# Design review: a minibinder for a Paenibacillus protein

The target is a chitinase N-terminal domain-containing protein from Paenibacillus.

Target sequence: MTNAYGTTTCQPLTVKVTDPNPGKPVLSHNNWSGDGTYQVKMSVWWGTNGNVYRLYENGVLIDTQTLAVRTPDAQTAVTSISGRAPGTYVYRAELANASGVTSSAEITVKVK

Starting binder: DKFFEKFMEKLAEEFQKFLDQIQDRYGSDSKKIARFLKSLQKDFDRFMQRMNRLHRRLRRLLAQ

In silico complex, binder last:
Amino acid sequence: MTNAYGTTTCQPLTVKVTDPNPGKPVLSHNNWSGDGTYQVKMSVWWGTNGNVYRLYENGVLIDTQTLAVRTPDAQTAVTSISGRAPGTYVYRAELANASGVTSSAEITVKVK
Amino acid sequence: DKFFEKFMEKLAEEFQKFLDQIQDRYGSDSKKIARFLKSLQKDFDRFMQRMNRLHRRLRRLLAQ
């Protein structure tokens, strides 16, 4: 253990983690008409599930959902988007469980 | 398990990019292209659902 000097010298006992960090969520969208009404879907197919999903649009948190954990079953969540003015919207998601948080790659939706 | 997981992740990410590129290059003001992209995405989603069912079945067999 550490002395009064504060040096951390030993590793803590290794505790077996029963659940790893969530699998990487993958985002998709269906704004094919370009009208600003669409869905953004988060998917995990073979990875550890999460119990919290967060969706960010241009860096702003716009949706949070609690999800059922059924690891290793596929997990999905859908965010419905409407009323978006013409422009570019960048989405990134987080999927979290007790062990940690895993971020998606970004996707870009262009609204005409 | 990790290989298949990463493969499915990469496949889905690349497919979304592919659909976006078609929309960017050909889809301006084209209802035909919008319907085409919708159809391709639906077919891809069905394929991924089929892969999910196979995965679940395999996991059940390995747990016996």

All structures and binding outcomes here are computed predictions, untested by experiment.

## A12L/H55P

The A12L/H55P mutant is predicted to bind worse than the starting design and is dropped. In the binder's first helix, position 12 shifts from target W45 to V26. In its second helix, proline loses the histidine's hydrogen bond to target W46 and its contacts with W46 and P72. Proline also tends to disrupt helices, but either change could be responsible.

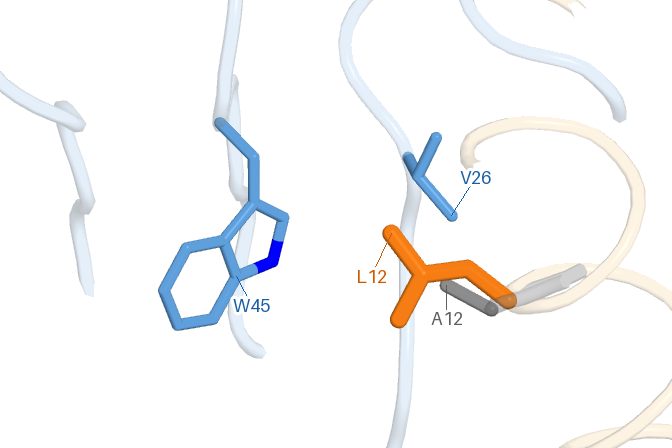
A12L near target V26 and W45, with the old side chain gray, the new one orange and target residues blue. The close-ups each come from a single predicted structure, whose polar contacts are dashed; the text counts only contacts that most of the models share.

## E5Q/K10D

E5Q/K10D leaves predicted affinity about the same, so the starting design stays. Binder Q5 still lies against target W46, though no longer G47, and position 10 has no stable contact as either lysine or aspartate. Neither charge on this first helix appears essential.

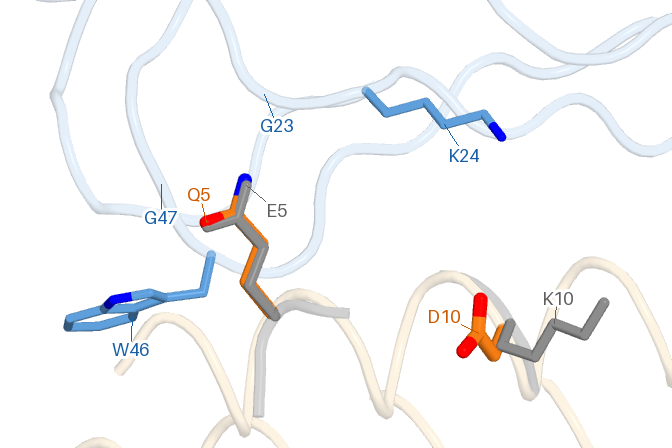
E5Q/K10D with target G23, K24, W46 and G47.

## F4L/L19I

F4L/L19I ranks lower and is set aside. Both first-helix positions keep their target partners, W46 for position 4 and W32 for position 19, while binder Q16 loses its hydrogen bond to the target H29 backbone. Both replacements are hydrophobic, which suggests that shape also matters beside these tryptophans.

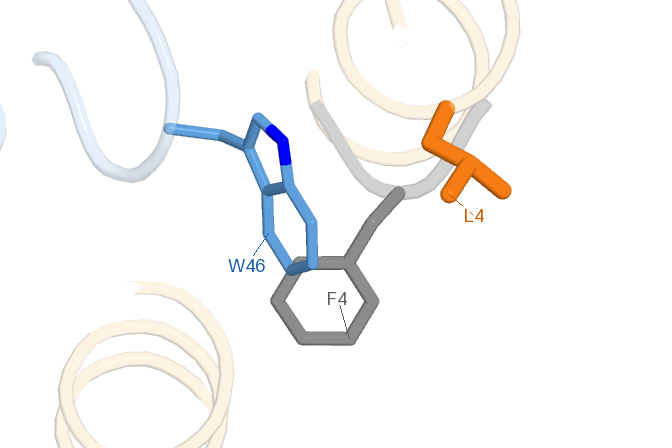
F4L beside target W46.

## E9V/E14S

E9V/E14S ranks about level with the starting design and is not kept. Valine still touches target V26 but gives up the glutamate's contact with K24, including a hydrogen bond to its backbone. Binder position 14 stays out of the interface. The bond seems dispensable here, perhaps offset by a new contact between binder M51 and target W46.

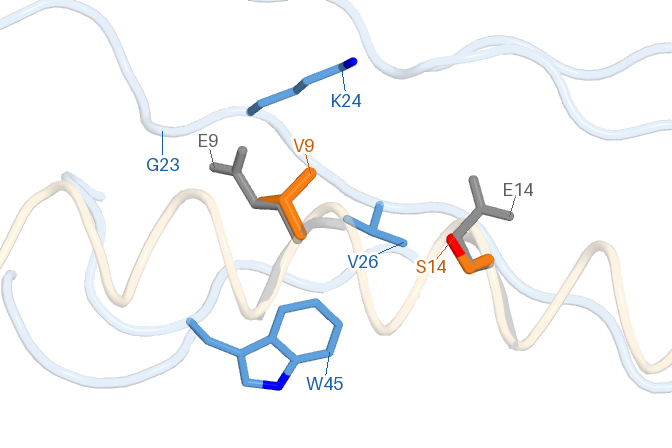
E9V/E14S with target G23, K24, V26 and W45.

## L19V/D20I

L19V/D20I is predicted to impair binding and is discarded. The smaller V19 still meets target W32, while I20 exchanges a hydrogen bond to target H29 for nonpolar contact with H29 and I107. Binder Q16 also loses its bond to the H29 backbone, although Q23 gains one to that histidine. Altered polar pairing or thinner coverage of W32 could explain the result.

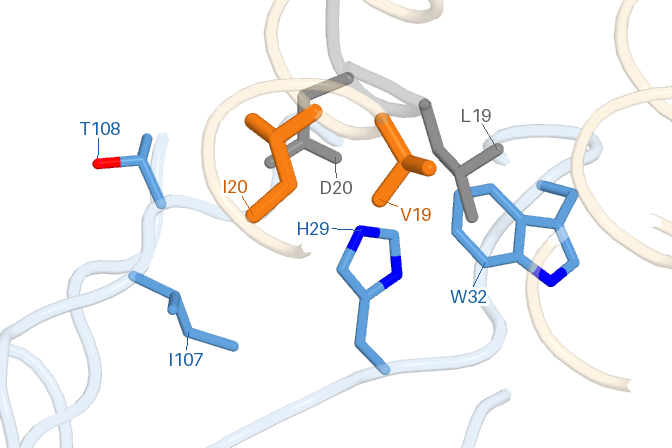
L19V/D20I with target H29, W32, I107 and T108.

## N52T/H55N

N52T/H55N is predicted to improve binding and becomes the best design so far. In the second helix, N52 only grazes target W45 and A74, whereas T52 rests against W46. N55 gives up the histidine's hydrogen bond and just brushes W46, but binder R56 and R59 now reach that ring. The helix may fit better around W46, and both changes carry forward.

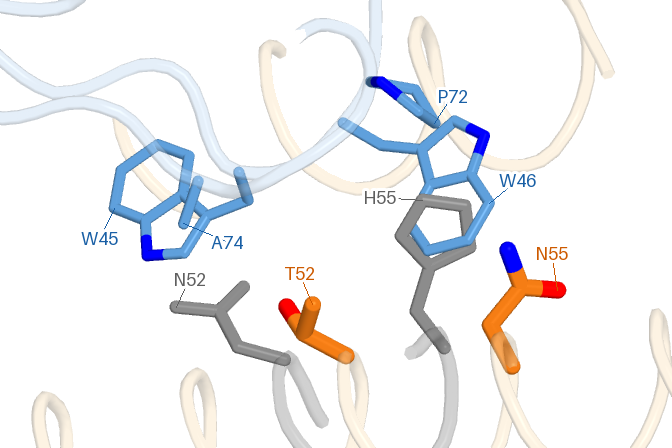
N52T/H55N with target W45, W46, P72 and A74.

## F4V/E5M/A12V/L37N

Predicted affinity is far lower for F4V/E5M/A12V/L37N than for the best design so far, and the mutant is dropped. All four positions keep their target partners, but binder M8 slides from target W45 to W46 and E9 loses its bond to the target K24 backbone. Plausible costs include a smaller side chain at 4, extra bulk at 12 and a polar N37 against target W32.

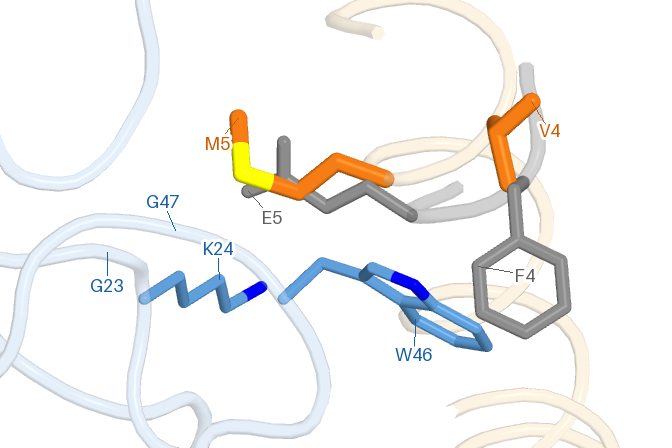
F4V/E5M with target G23, K24, W46 and G47.

## E13D/L19A/A34F/L37R

By the model, E13D/L19A/A34F/L37R is far less likely to bind, and it is rejected. The binder cannot be placed reliably, so its new contacts are unknown. Beforehand, E13 forms a salt bridge with target K24, and L19, A34 and L37 all surround target W32. Remodelling that hydrophobic cluster and adding a charge to it may remove an anchor.

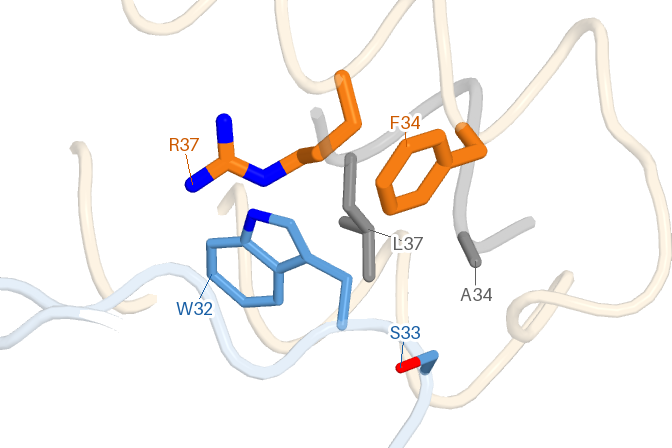
A34F/L37R with target W32 and S33.

## A12G/Q16E/A34V/R59Q

A12G/Q16E/A34V/R59Q ranks higher, and these changes join N52T/H55N in the best design so far. V34 reaches target S33 as well as W32, and the binder's loop residue S28 gains a hydrogen bond to the W32 backbone. E16 loses the glutamine's bonds to target H29 but lies against target S28 and now I107. G12 hardly meets target V26 and W45, while Q59 stays on W46. A closer fit around W32 and S33 is a reasonable explanation, though no single change can be credited.

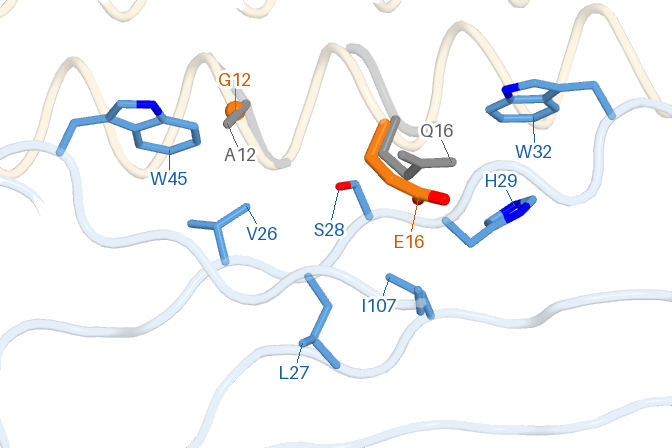
A12G/Q16E with target V26, S28, H29, W45 and I107.

## F4M/E9K/E13Q/V34A

F4M/E9K/E13Q/V34A is predicted to bind worse and is not adopted. Neutral Q13 loses the salt bridge to target K24, and K9 puts a like charge beside that lysine. With alanine back at 34, the binder's recent contacts with target S33 disappear, as does the loop's bond to W32. M4 remains on target W46. The cost may therefore come from several sites.

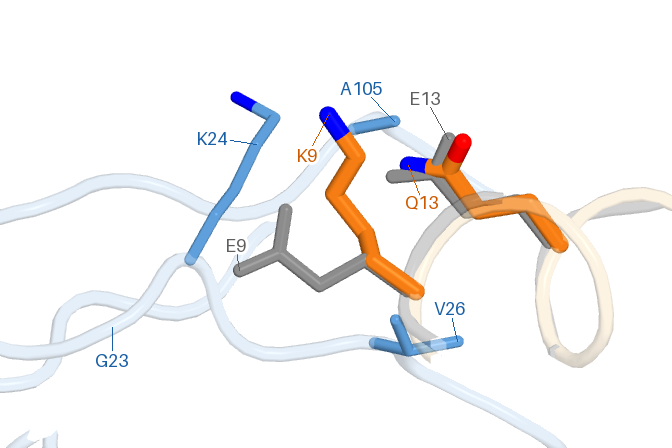
E9K/E13Q with target G23, K24, V26 and A105.

## E5I/E9R/M48E/Q59L

E5I/E9R/M48E/Q59L ranks far lower and is discarded. R9 sits against target K24, and binder E13 loses its salt bridge to that lysine. In the second helix, E48 gains a hydrogen bond to target W45, but this may not repay the cost of placing a charge against the ring. L59 leaves target W46, while I5 keeps W46 and loses G47.

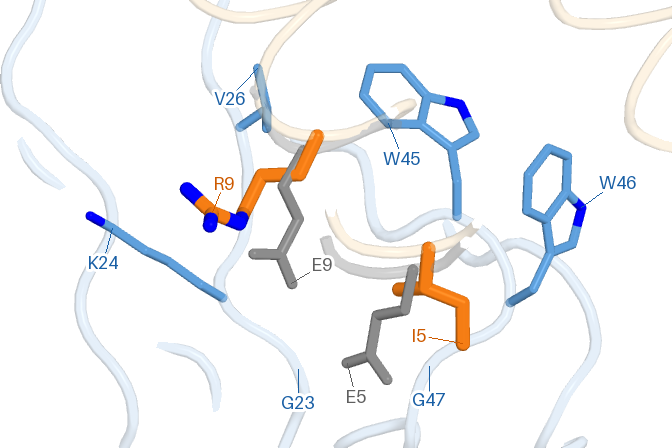
E5I/E9R with target K24, V26, W45, W46 and G47.

## M8Q/L37F

With M8Q/L37F, predicted affinity is much lower, so neither change stays. Q8 touches target W46 in addition to W45, and F37 remains on W32. Binder S28 slips off target K112, but the contacts do not explain so large a drop. A polar amide may suit the tryptophan pair poorly, or phenylalanine may crowd W32.

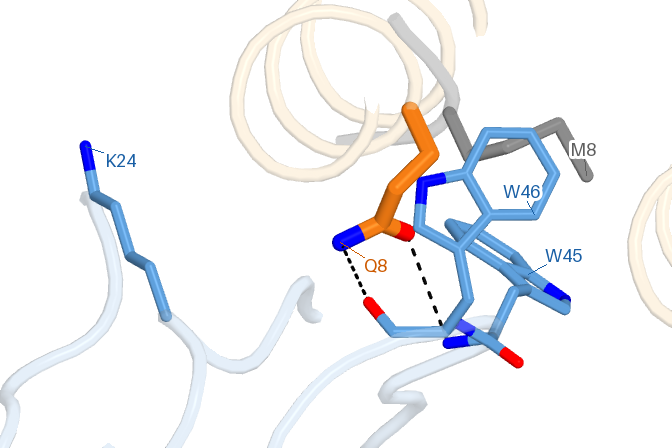
M8Q with target K24, W45 and W46.

## E16K/D20T

The model rates E16K/D20T less likely to bind, and the best design so far stands. Binder K16 keeps target I107 but leaves target S28. T20 loses the aspartate's hydrogen bond to target H29 and only skims W32. As with D20I, losing this bond accompanies a lower rank, although the charge reversal at 16 could also contribute.

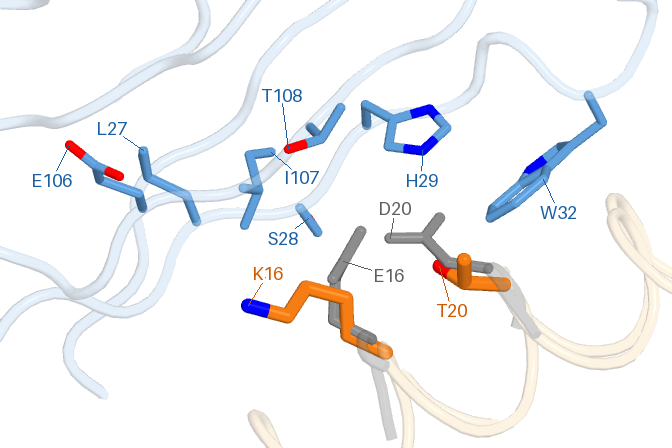
E16K/D20T with target S28, H29, W32 and I107.

## D1Y/E9Y/S28L/M48W

D1Y/E9Y/S28L/M48W is predicted to bind far worse and is dropped. In the binder's loop, L28 touches target S33, G34 and K112 but loses the serine's bond to the W32 backbone. Y9 lies on target K24 and V26, possibly displacing binder E13, which loses both. W48 stays on target W45, and Y1 makes no lasting contact. The added bulk seems a poor exchange for the polar links.

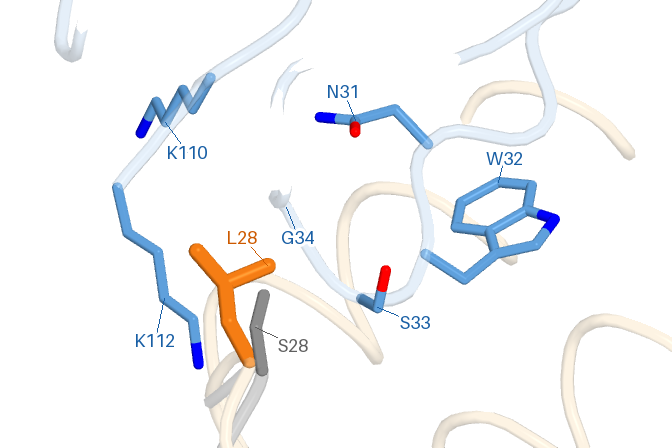
Binder S28L with target W32, S33, G34 and K112.

## L19N/Q23K

L19N/Q23K is predicted to impair binding severely and is rejected. Polar N19 no longer holds target W32. K23 still touches that residue but loses the glutamine's hydrogen bonds to the target N31 and W32 backbone. On the other helix, binder Q41 also loses its bonds to target H29 and W32, suggesting that packing and hydrogen bonding here depend on each other.

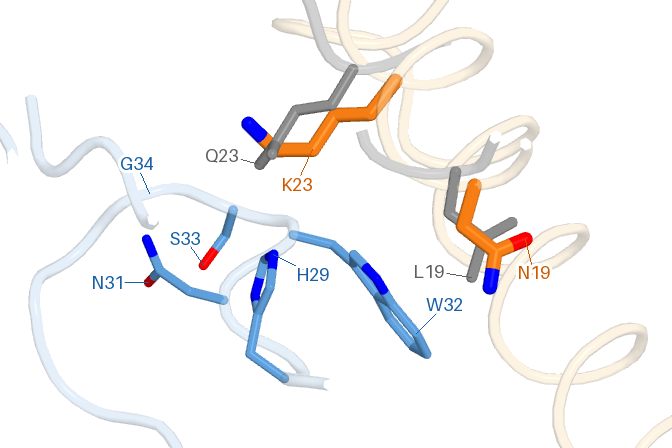
L19N/Q23K with target H29, N31, W32 and S33.

## F4I/Q41I

F4I/Q41I ranks much lower and is not retained. I41 stays against target W32, but its side chain cannot make the glutamine's hydrogen bonds to W32 and the H29 backbone. I4 still meets target W46. The missing bonds are a likely cause, though every other mutant that replaces F4 also ranks lower.

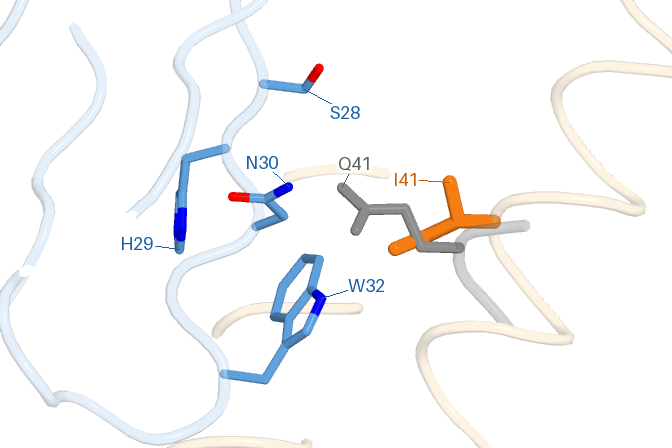
Q41I with target S28, H29, N30 and W32.

## G12L/V34R

G12L/V34R is far less likely to bind, by the model, and is set aside. L12 presses on target V26 and W45, while binder M8 moves from W45 to W46 and E13 loses its salt bridge to target K24. This suggests that bulk at 12 shifts the first helix. R34 keeps contact with target W32 and S33, but its size or charge may add to the cost.

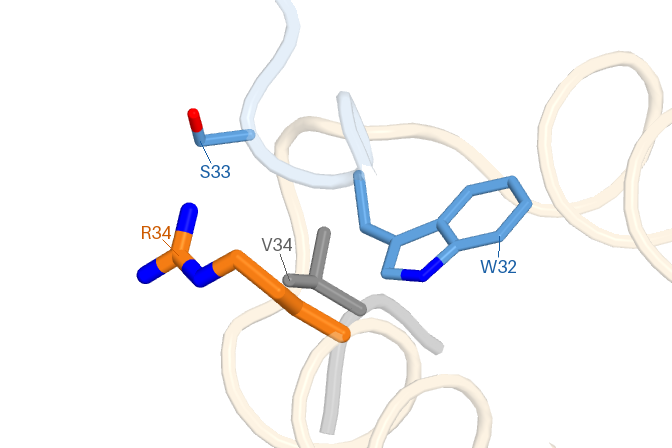
V34R with target W32 and S33.

## Final design

The best design overall carries A12G/Q16E/A34V/N52T/H55N/R59Q. It is predicted to bind far better than the starting design, and its interface is modelled with confidence.

Final sequence: DKFFEKFMEKLGEEFEKFLDQIQDRYGSDSKKIVRFLKSLQKDFDRFMQRMTRLNRRLQRLLAQ

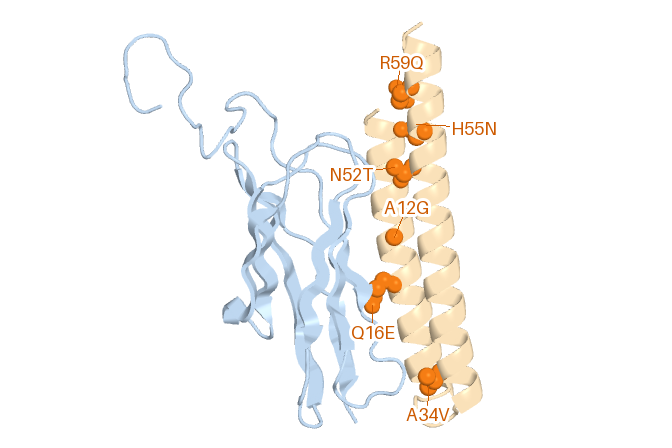
The final complex, with the target pale blue, the binder pale orange and side chains that differ from the start as orange spheres.

## What this target wants from a binder

The predictions favor two helices that cover target W32 at one end of the interface and W45 and W46 at the other. Every mutant combines changes, so preferences at single positions are inferences.

Around target W32, they favor aliphatic side chains at binder L19, V34 and L37, with hydrogen bonds from glutamines Q23 and Q41 and the loop serine S28. Around target W45 and W46, they favor an aromatic F4, flexible hydrophobic M8 and M48, and the compact polar pair T52 and N55, with R56 and Q59 also lining W46.

Between these sites, the favored binder has a very small residue at 12, E13 to pair with target K24, E16 against target S28 and I107, and D20 bonded to target H29. Binder D24, D29 and R56 form salt bridges with target K110, K112 and D73 respectively, though no mutant changes those positions.

The predictions argue against bulk at binder position 12, positive or large residues at 9, proline at 55, and polar or charged replacements at 8, 19, 37 and 48. They also disfavor giving up the hydrogen bonds at 20, 23, 28 and 41, even when the replacement still touches the target.